# Mutations in a minibinder against glutamate mutase sigma subunit

The target was the glutamate mutase sigma subunit from Fusobacterium nucleatum subsp. nucleatum.

Target sequence: MAKKKIVIGVIGSDCHTVGNKIIHNKLEESGFDVVNIGALSPQIDFINAALETNSDAIIVSSIYGYGELDCQGIREKCNEYGLKDILLYIGGNIGSSNEKWENTEKRFKEMGFDRIYKPGTPIEETIIDLKKDFKI

Starting binder sequence: QNFSEKEMILLHRRVVQIAMKLIEGEREKEDEELLKQIAKVLGMTEEEFLEIAKKYFFADEEDDFEIIDKFKELMEKLAQKNPELFKKLAAQQ

Folding the sequences together gives this model.
């Protein structure tokens, strides 16, 4: 059975790459093929990478505090390009101390994310969720 | 107060680009002048600001998110205290 393939990257004008490299290595160690588009990546770069590689999921990282703005419309754009039901996760430094996590989670769910990770969530939880959502 | 989130994103990108170029030895006169202005507005030395920017650039784990939030606060302070410099830095390249 072919390995599941996952596009990862850091969305928007976000320059932070360390977590992205760690996520890359952890996903590979767990048996996934990783397509890493790096930092400073607009939504279309994730989508084009997923199309070009026939990937099974997209995992978005946002560290710099503007991930919610950068992600607006992302599910609709996936749909437009024929990725209607692609798994779509987000994590990093999202949300605000001025707001209950549940409100942040709801807004990202409304954007069409399947899984939304609170800051500080270990990558191992994401890996468990990927296996669950891939049914492996 | 009246800063668009898009302008704040562009500010972050430009300020980090300036700081990292200077740290890596790409010393352009315009970048050095902008650094001086940024540090002055923020009430710190150029060296203090560059160290903060370096920590921000390499901050990517939960233990480092406080540094990211601090840098965001500094960018907001910059925008508030000197809107003219803010608009110059947030202008697309």
């Amino acid at each position: 059975m072919a390995k599941k393939k996952i596009v990862i990257g850091v969305i928007g004008s976000d320059c932070h790459t360390v977590g992205n490299k760690i996520i890359h290595n952890k996903l590979e160690e767990s048996g996934f093929d990783v397509v890493n588009i790096g930092a400073l990546s607009p939504q279309i770069d994730f989508i084009n990478a997923a199309l070009e590689t026939n990937s099974d999921a997209i995992i978005v990282s946002s560290i710099y505090g503007y991930g919610e703005l950068d992600c607006q419309g992302i599910r609709e754009k996936c749909n437009e390009y024929g990725l209607k039901d692609i798994l779509l996760y987000i994590g990093g430094n999202i949300g605000s101390s001025n707001e209950k996590w549940e409100n942040t989670e709801k807004r990202f769910k409304e954007m069409g994310f399947d899984r939304i990770y609170k800051p500080g969530t270990p990558i191992e939880e994401t890996i468990i969720d990927l296996k669950k959502d891939f049914k492996i | 107060q009246n800063f668009s989130e898009k302008e704040m994103i562009l500010l972050h990108r430009r300020v980090v680009q300036i700081a990292m170029k200077l740290i890596e030895g790409e010393r352009e006169k315009e970048d050095e002048e902008l650094l001086k202005q940024i540090a002055k507005v923020l009430g710190m030395t150029e060296e203090e600001f560059l160290e903060i920017a370096k920590k921000y650039f390499f901050a990517d784990e939960e233990d480092d998110f406080e540094i990211i939030d601090k840098f965001k606060e500094l960018m907001e302070k910059l925008a508030q205290k000197n809107p003219e410099l803010f608009k110059k830095l947030a202008a697309q390249q």

Nothing was measured experimentally; all structures and binding effects were computed.

## Design 1: F65H and K72Y

Put simply, F65H with K72Y was predicted to make the binder stick less tightly than the starting design, the initial reference. Binder Phe65 and Lys72, both in helix 4, had rested against target Asn93 and Tyr66, respectively. The mutant could not be placed reliably, so neither mutation could be singled out. Both were dropped.

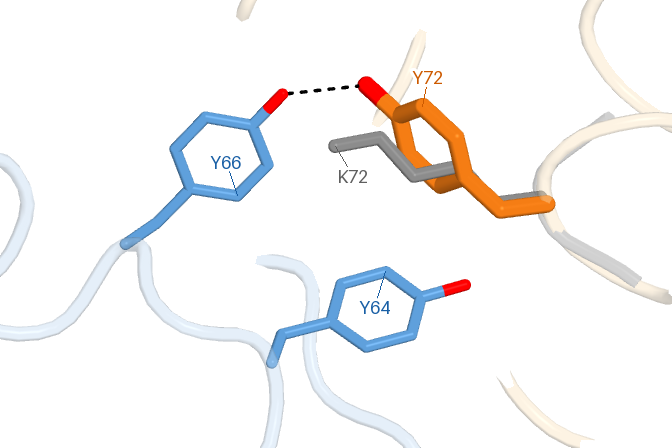
K72Y near target Tyr64 and Tyr66, with the old binder overlaid on the new pose (old side chain gray, new orange, target residues blue). In every panel, a dashed line is a polar contact in that particular model; only those that persist from model to model count as bonds in the text.

## Design 2: M8L and F57T

With M8L and F57T introduced, the computed verdict for binding was essentially no change. Binder Met8 had leaned on target Tyr66 and binder Phe57 on target Cys15, whereas their replacements only grazed those residues. Other changes, including a contact between binder Glu61 and target Gly92, may have compensated. The reference stayed.

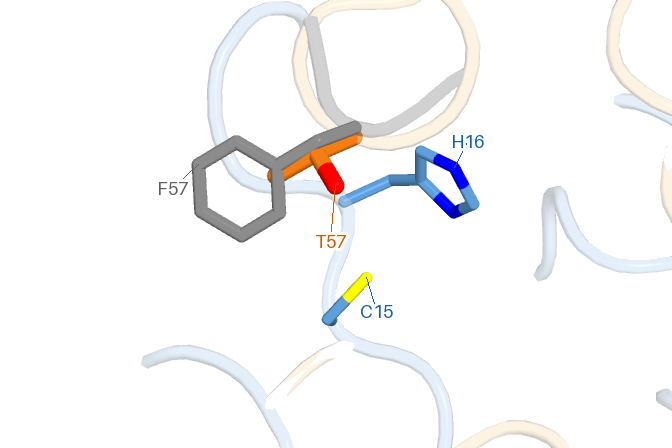
F57T beside target Cys15 and His16.

## Design 3: M8K and I68L

M8K with I68L was annotated as worsening predicted binding. Binder Met8 had contacted target Tyr66, and binder Ile68 had met target Ile63 and Tyr64. No dependable pose emerged. Adding charge or altering branching at these largely nonpolar contacts could have been responsible, and the pair was discarded.

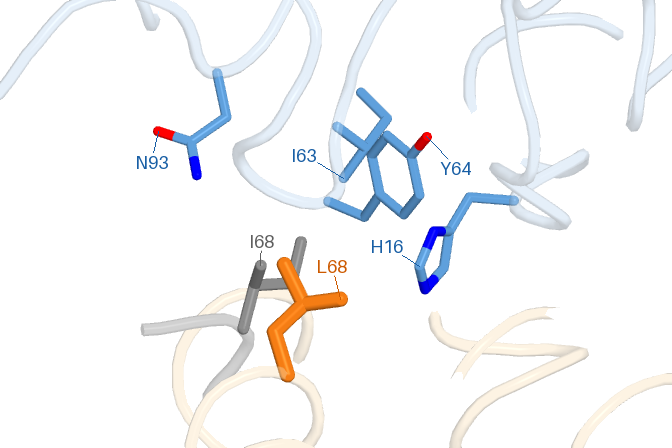
I68L with target His16, Ile63, Tyr64 and Asn93.

## Design 4: F58S

Introduced into the reference, F58S produced little net change in modelled binding. This helix 3 position only brushed target Val18, whether it held phenylalanine or serine, suggesting that the ring contributed little to the interface. The mutation was not kept.

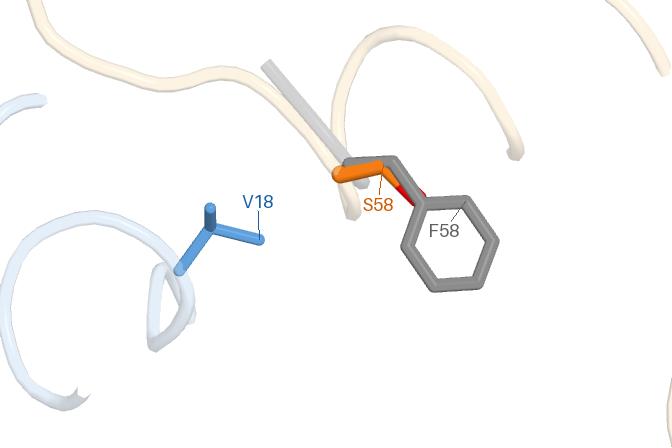
F58S near target Val18.

## Design 5: I9M

In short, I9M made the binder stick more tightly in the prediction. Like the isoleucine before it, binder Met9 in helix 1 lay against target Tyr64, Tyr66 and Leu69. Elsewhere, binder Phe65 reached target Ile63, and binder Lys72 gained a hydrogen bond to the backbone of target Gly65. The flexible, unbranched methionine may have let the surfaces settle together better. This design became the reference.

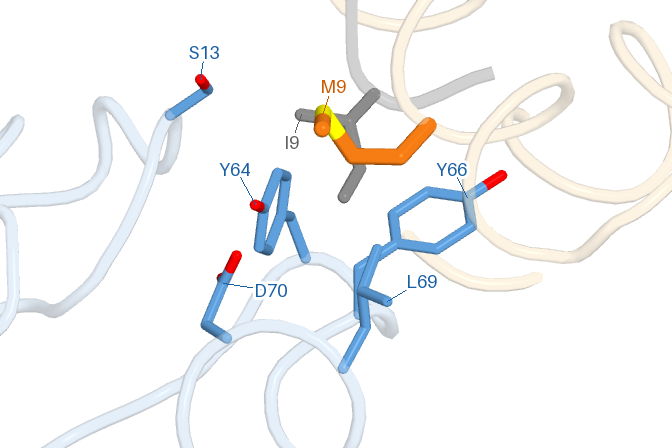
I9M among target Ser13, Tyr64, Tyr66, Leu69 and Asp70.

## Design 6: K72H

Once K72H was introduced, the predicted verdict was impaired binding. Binder Lys72 had touched target Tyr66 while hydrogen-bonding to the backbone of target Gly65. A shorter, stiffer histidine may have fitted poorly there, although the new pose was too uncertain to tell. Lysine was retained.

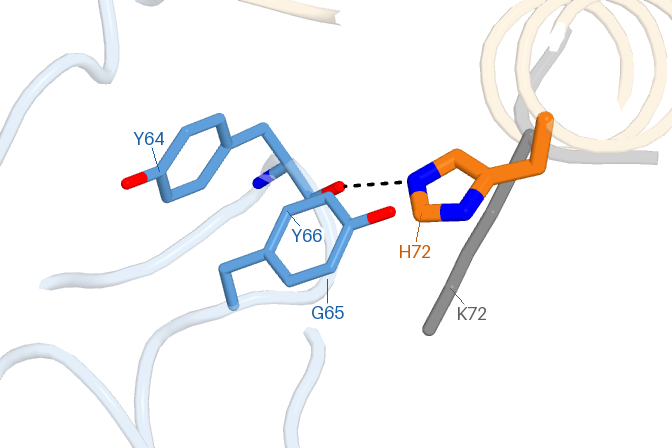
K72H beside target Tyr64, Gly65 and Tyr66.

## Design 7: N2E

The annotation for N2E was that predicted binding stayed about the same. Neither asparagine nor glutamate at this binder loop position made a lasting target contact, and contacts elsewhere were traded without evident benefit. The reference was unchanged.

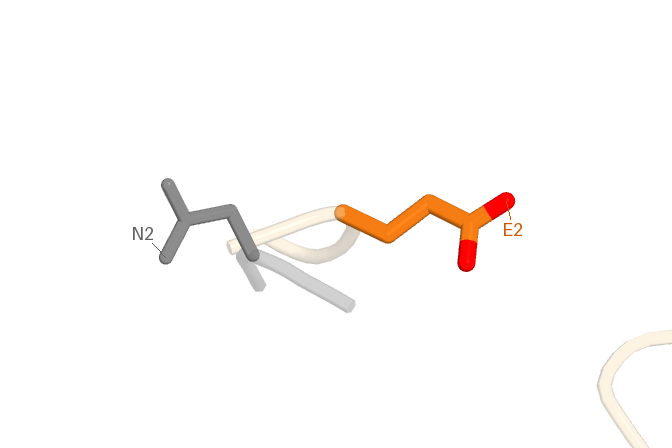
N2E, with no target residue close enough to draw.

## Design 8: E62F

Added to the reference, E62F produced a gain in predicted binding. Binder Glu62, in a loop, had sat against target Gly120, whereas Phe62 met target Ile22 and Ile23. These helical, hydrophobic residues plausibly suited an aromatic ring better than a carboxylate. Neighbouring binder Glu61 also picked up target Ile63 and Gly92, which binder Phe65 gave up. The new reference carried I9M and E62F.

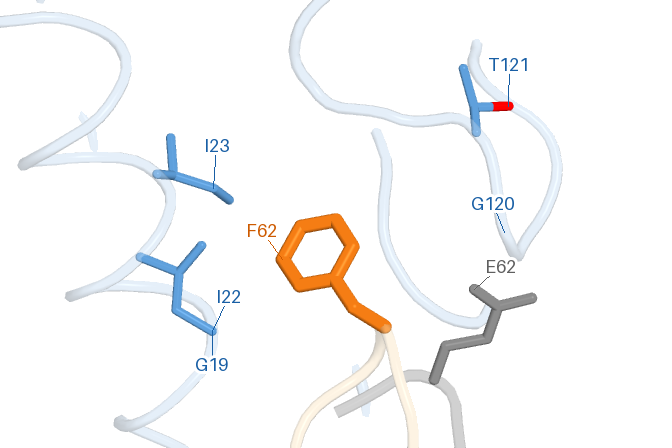
E62F with target Gly19, Ile22, Ile23, Gly120 and Thr121.

## Design 9: A59M and F65W

Put simply, A59M with F65W was predicted to loosen binding greatly. Binder Ala59 had only skimmed target His16 and Val18, while binder Phe65 had covered target Asn93, Pro119 and Gly120. Both mutations added bulk, so crowding was possible, but there was no trustworthy pose to confirm it. Neither was kept.

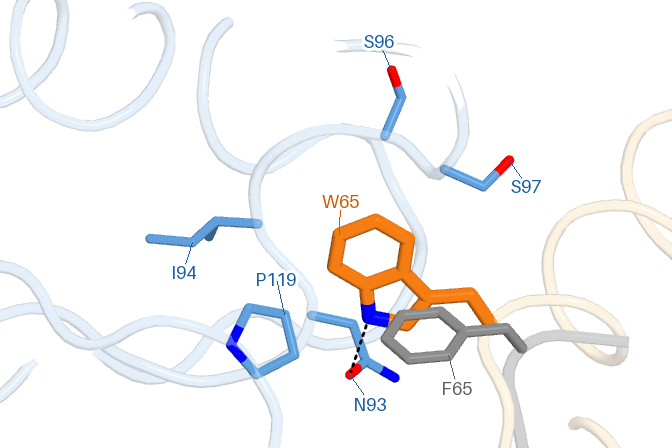
F65W near target Asn93, Ile94, Ser96, Ser97 and Pro119, with the old binder overlaid on the new pose.

## Design 10: M9Y

With M9Y in place, the computed verdict for binding was severe impairment. In the reference, binder Met9 nestled against target Tyr64 and Tyr66; the mutant's placement was uncertain. A site that accepted isoleucine and preferred methionine may have lacked room for a rigid ring with a polar tip. Methionine stayed.

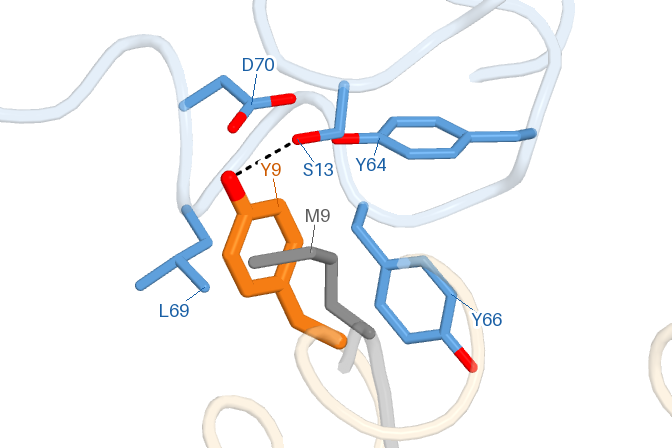
M9Y among target Ser13, Tyr64, Tyr66, Leu69 and Asp70.

## Design 11: N2E and K72Q

N2E with K72Q was annotated as improving predicted binding. Binder position 2 still had no stable target partner. Binder Lys72 by now only grazed target Gly65 and Tyr66, and Gln72 just brushed target Asn93, while binder Phe62 gained target Ile123.

The earlier neutral result for N2E hinted at a role for K72Q, but that test used a different reference, and the mutated residues' own contacts did not explain the gain. Both mutations joined the reference.

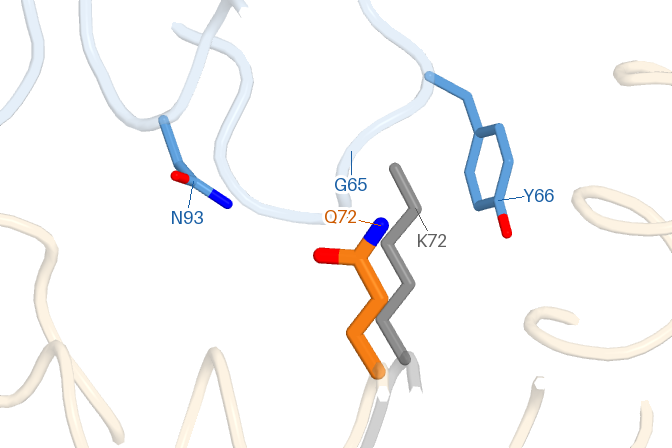
K72Q near target Gly65, Tyr66 and Asn93.

## Design 12: D60E

Introduced into the reference, D60E produced a large loss in modelled binding. Binder Asp60, in the loop, had touched target Val18 and Ile22. Glu60 contacted target Val18 and Ile63 and hydrogen-bonded to the backbone of target Val18 and Gly19. However, the pose moved: binder Met8 lost target Tyr66, and binder Glu61 lost target Ile63 and Gly92. The extra methylene apparently bought hydrogen bonds at the expense of the wider fit. Aspartate was retained.

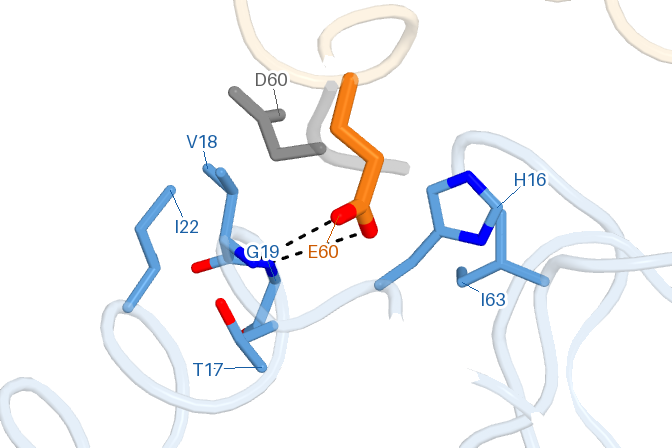
D60E with target His16, Thr17, Val18, Gly19, Ile22 and Ile63.

## Design 13: E61N

In plain terms, E61N was predicted to make the binder stick far less tightly. Both residues at this loop position lay against target Ile63 and Gly92, so those contacts did not explain the drop. Lost reach or charge may have mattered, as may the disappearance of the hydrogen bond from binder Arg13 to target Ser13. The mutation was dropped.

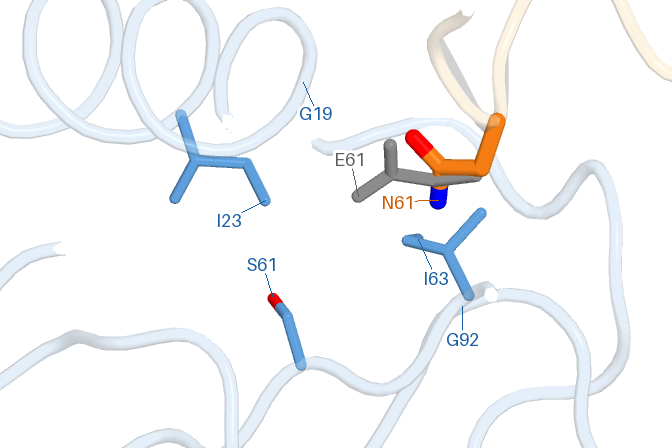
E61N with target Gly19, Ile23, Ser61, Ile63 and Gly92.

## Design 14: R13M

When R13M was introduced, the predicted verdict was strongly impaired binding. Binder Arg13 in helix 1 had both touched and hydrogen-bonded to target Ser13. Methionine kept the contact, but its side chain could not donate a hydrogen bond, a likely reason for the loss. Binder Glu5 also parted from target Leu69. Arginine stayed.

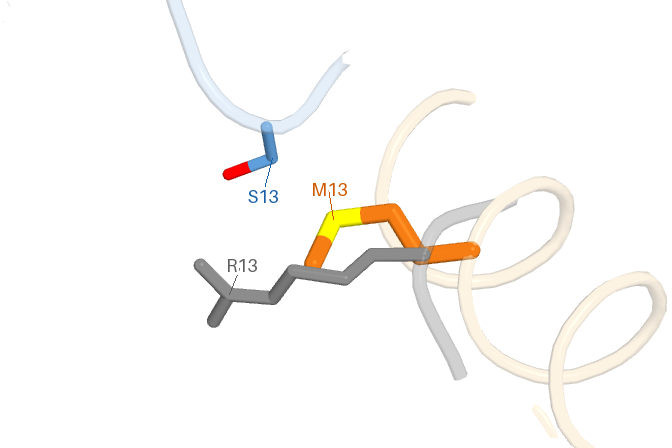
R13M beside target Ser13.

## Design 15: E5I and I68V

The annotation for E5I with I68V was much worse predicted binding. Binder Ile5 kept glutamate's contacts with target Tyr66 and Leu69, while shortening binder Ile68 to valine moved its contact from target Ile63 to Tyr64. Binder Met8 and His12 both lost target Tyr66, and binder Arg13 lost its hydrogen bond. This disturbance along helix 1 probably outweighed the contacts gained elsewhere, but could not be assigned to either mutation. Both were discarded.

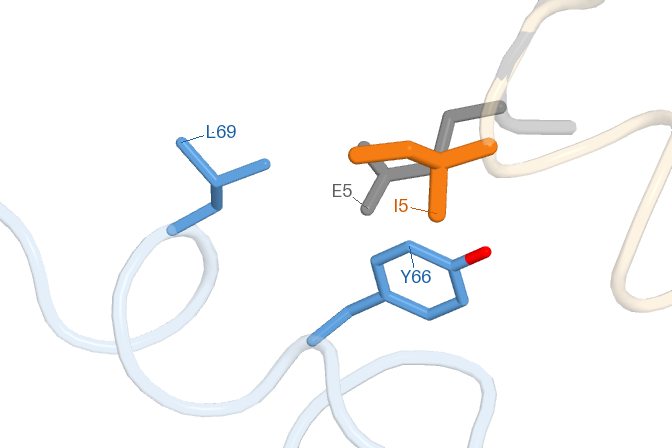
E5I near target Tyr66 and Leu69, with the old binder overlaid on the new pose.

## Design 16: H12D

Placed in the reference, H12D produced a steep loss in predicted binding. Binder His12 in helix 1 had rested on target Tyr66. A short, charged aspartate was probably a poorer partner for that ring, though no reliable pose was obtained. Histidine was kept.

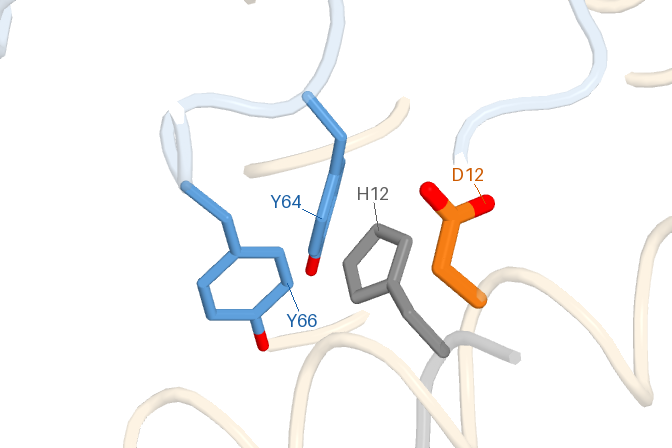
H12D beside target Tyr64 and Tyr66.

## Final design and target preferences

The best design carried N2E, I9M, E62F and K72Q. It was predicted to bind far better than the start, with moderate confidence in the modelled interface.

Final binder sequence: QEFSEKEMMLLHRRVVQIAMKLIEGEREKEDEELLKQIAKVLGMTEEEFLEIAKKYFFADEFDDFEIIDKFQELMEKLAQKNPELFKKLAAQQ

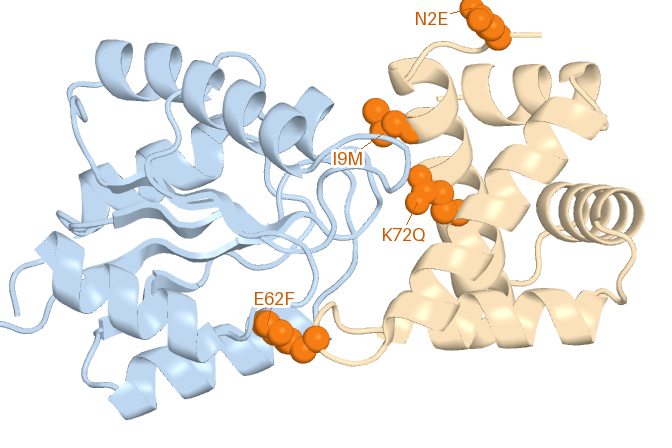
The whole final complex, with the target pale blue, the binder pale orange and side chains that differ from the start as orange spheres.

The predictions favored a binder whose helix 1 gathered Glu5, Met8, Met9 and His12 around target Tyr66. They preferred flexible, nonpolar methionine at position 9, histidine over aspartate at 12, and a hydrogen-bonding arginine at 13 facing target Ser13.

In the binder loop, they favored short Asp60, longer Glu61 and hydrophobic Phe62, the last against target Ile22, Ile23 and Ile123. Binder Tyr56 held target His16 through a backbone hydrogen bond, binder Phe65 covered target Pro119 and Gly120, and binder Ile68 met target Ile63, although these three were never mutated individually. Binder positions 57 and 58 tolerated smaller polar residues.

The predictions argued against tyrosine at binder position 9, histidine at 72, lengthening Asp60, replacing Glu61 with asparagine and removing the Arg13 hydrogen bond. Even a conservative mutation that added hydrogen bonds was disfavored when it came with a shifted pose and lost packing elsewhere.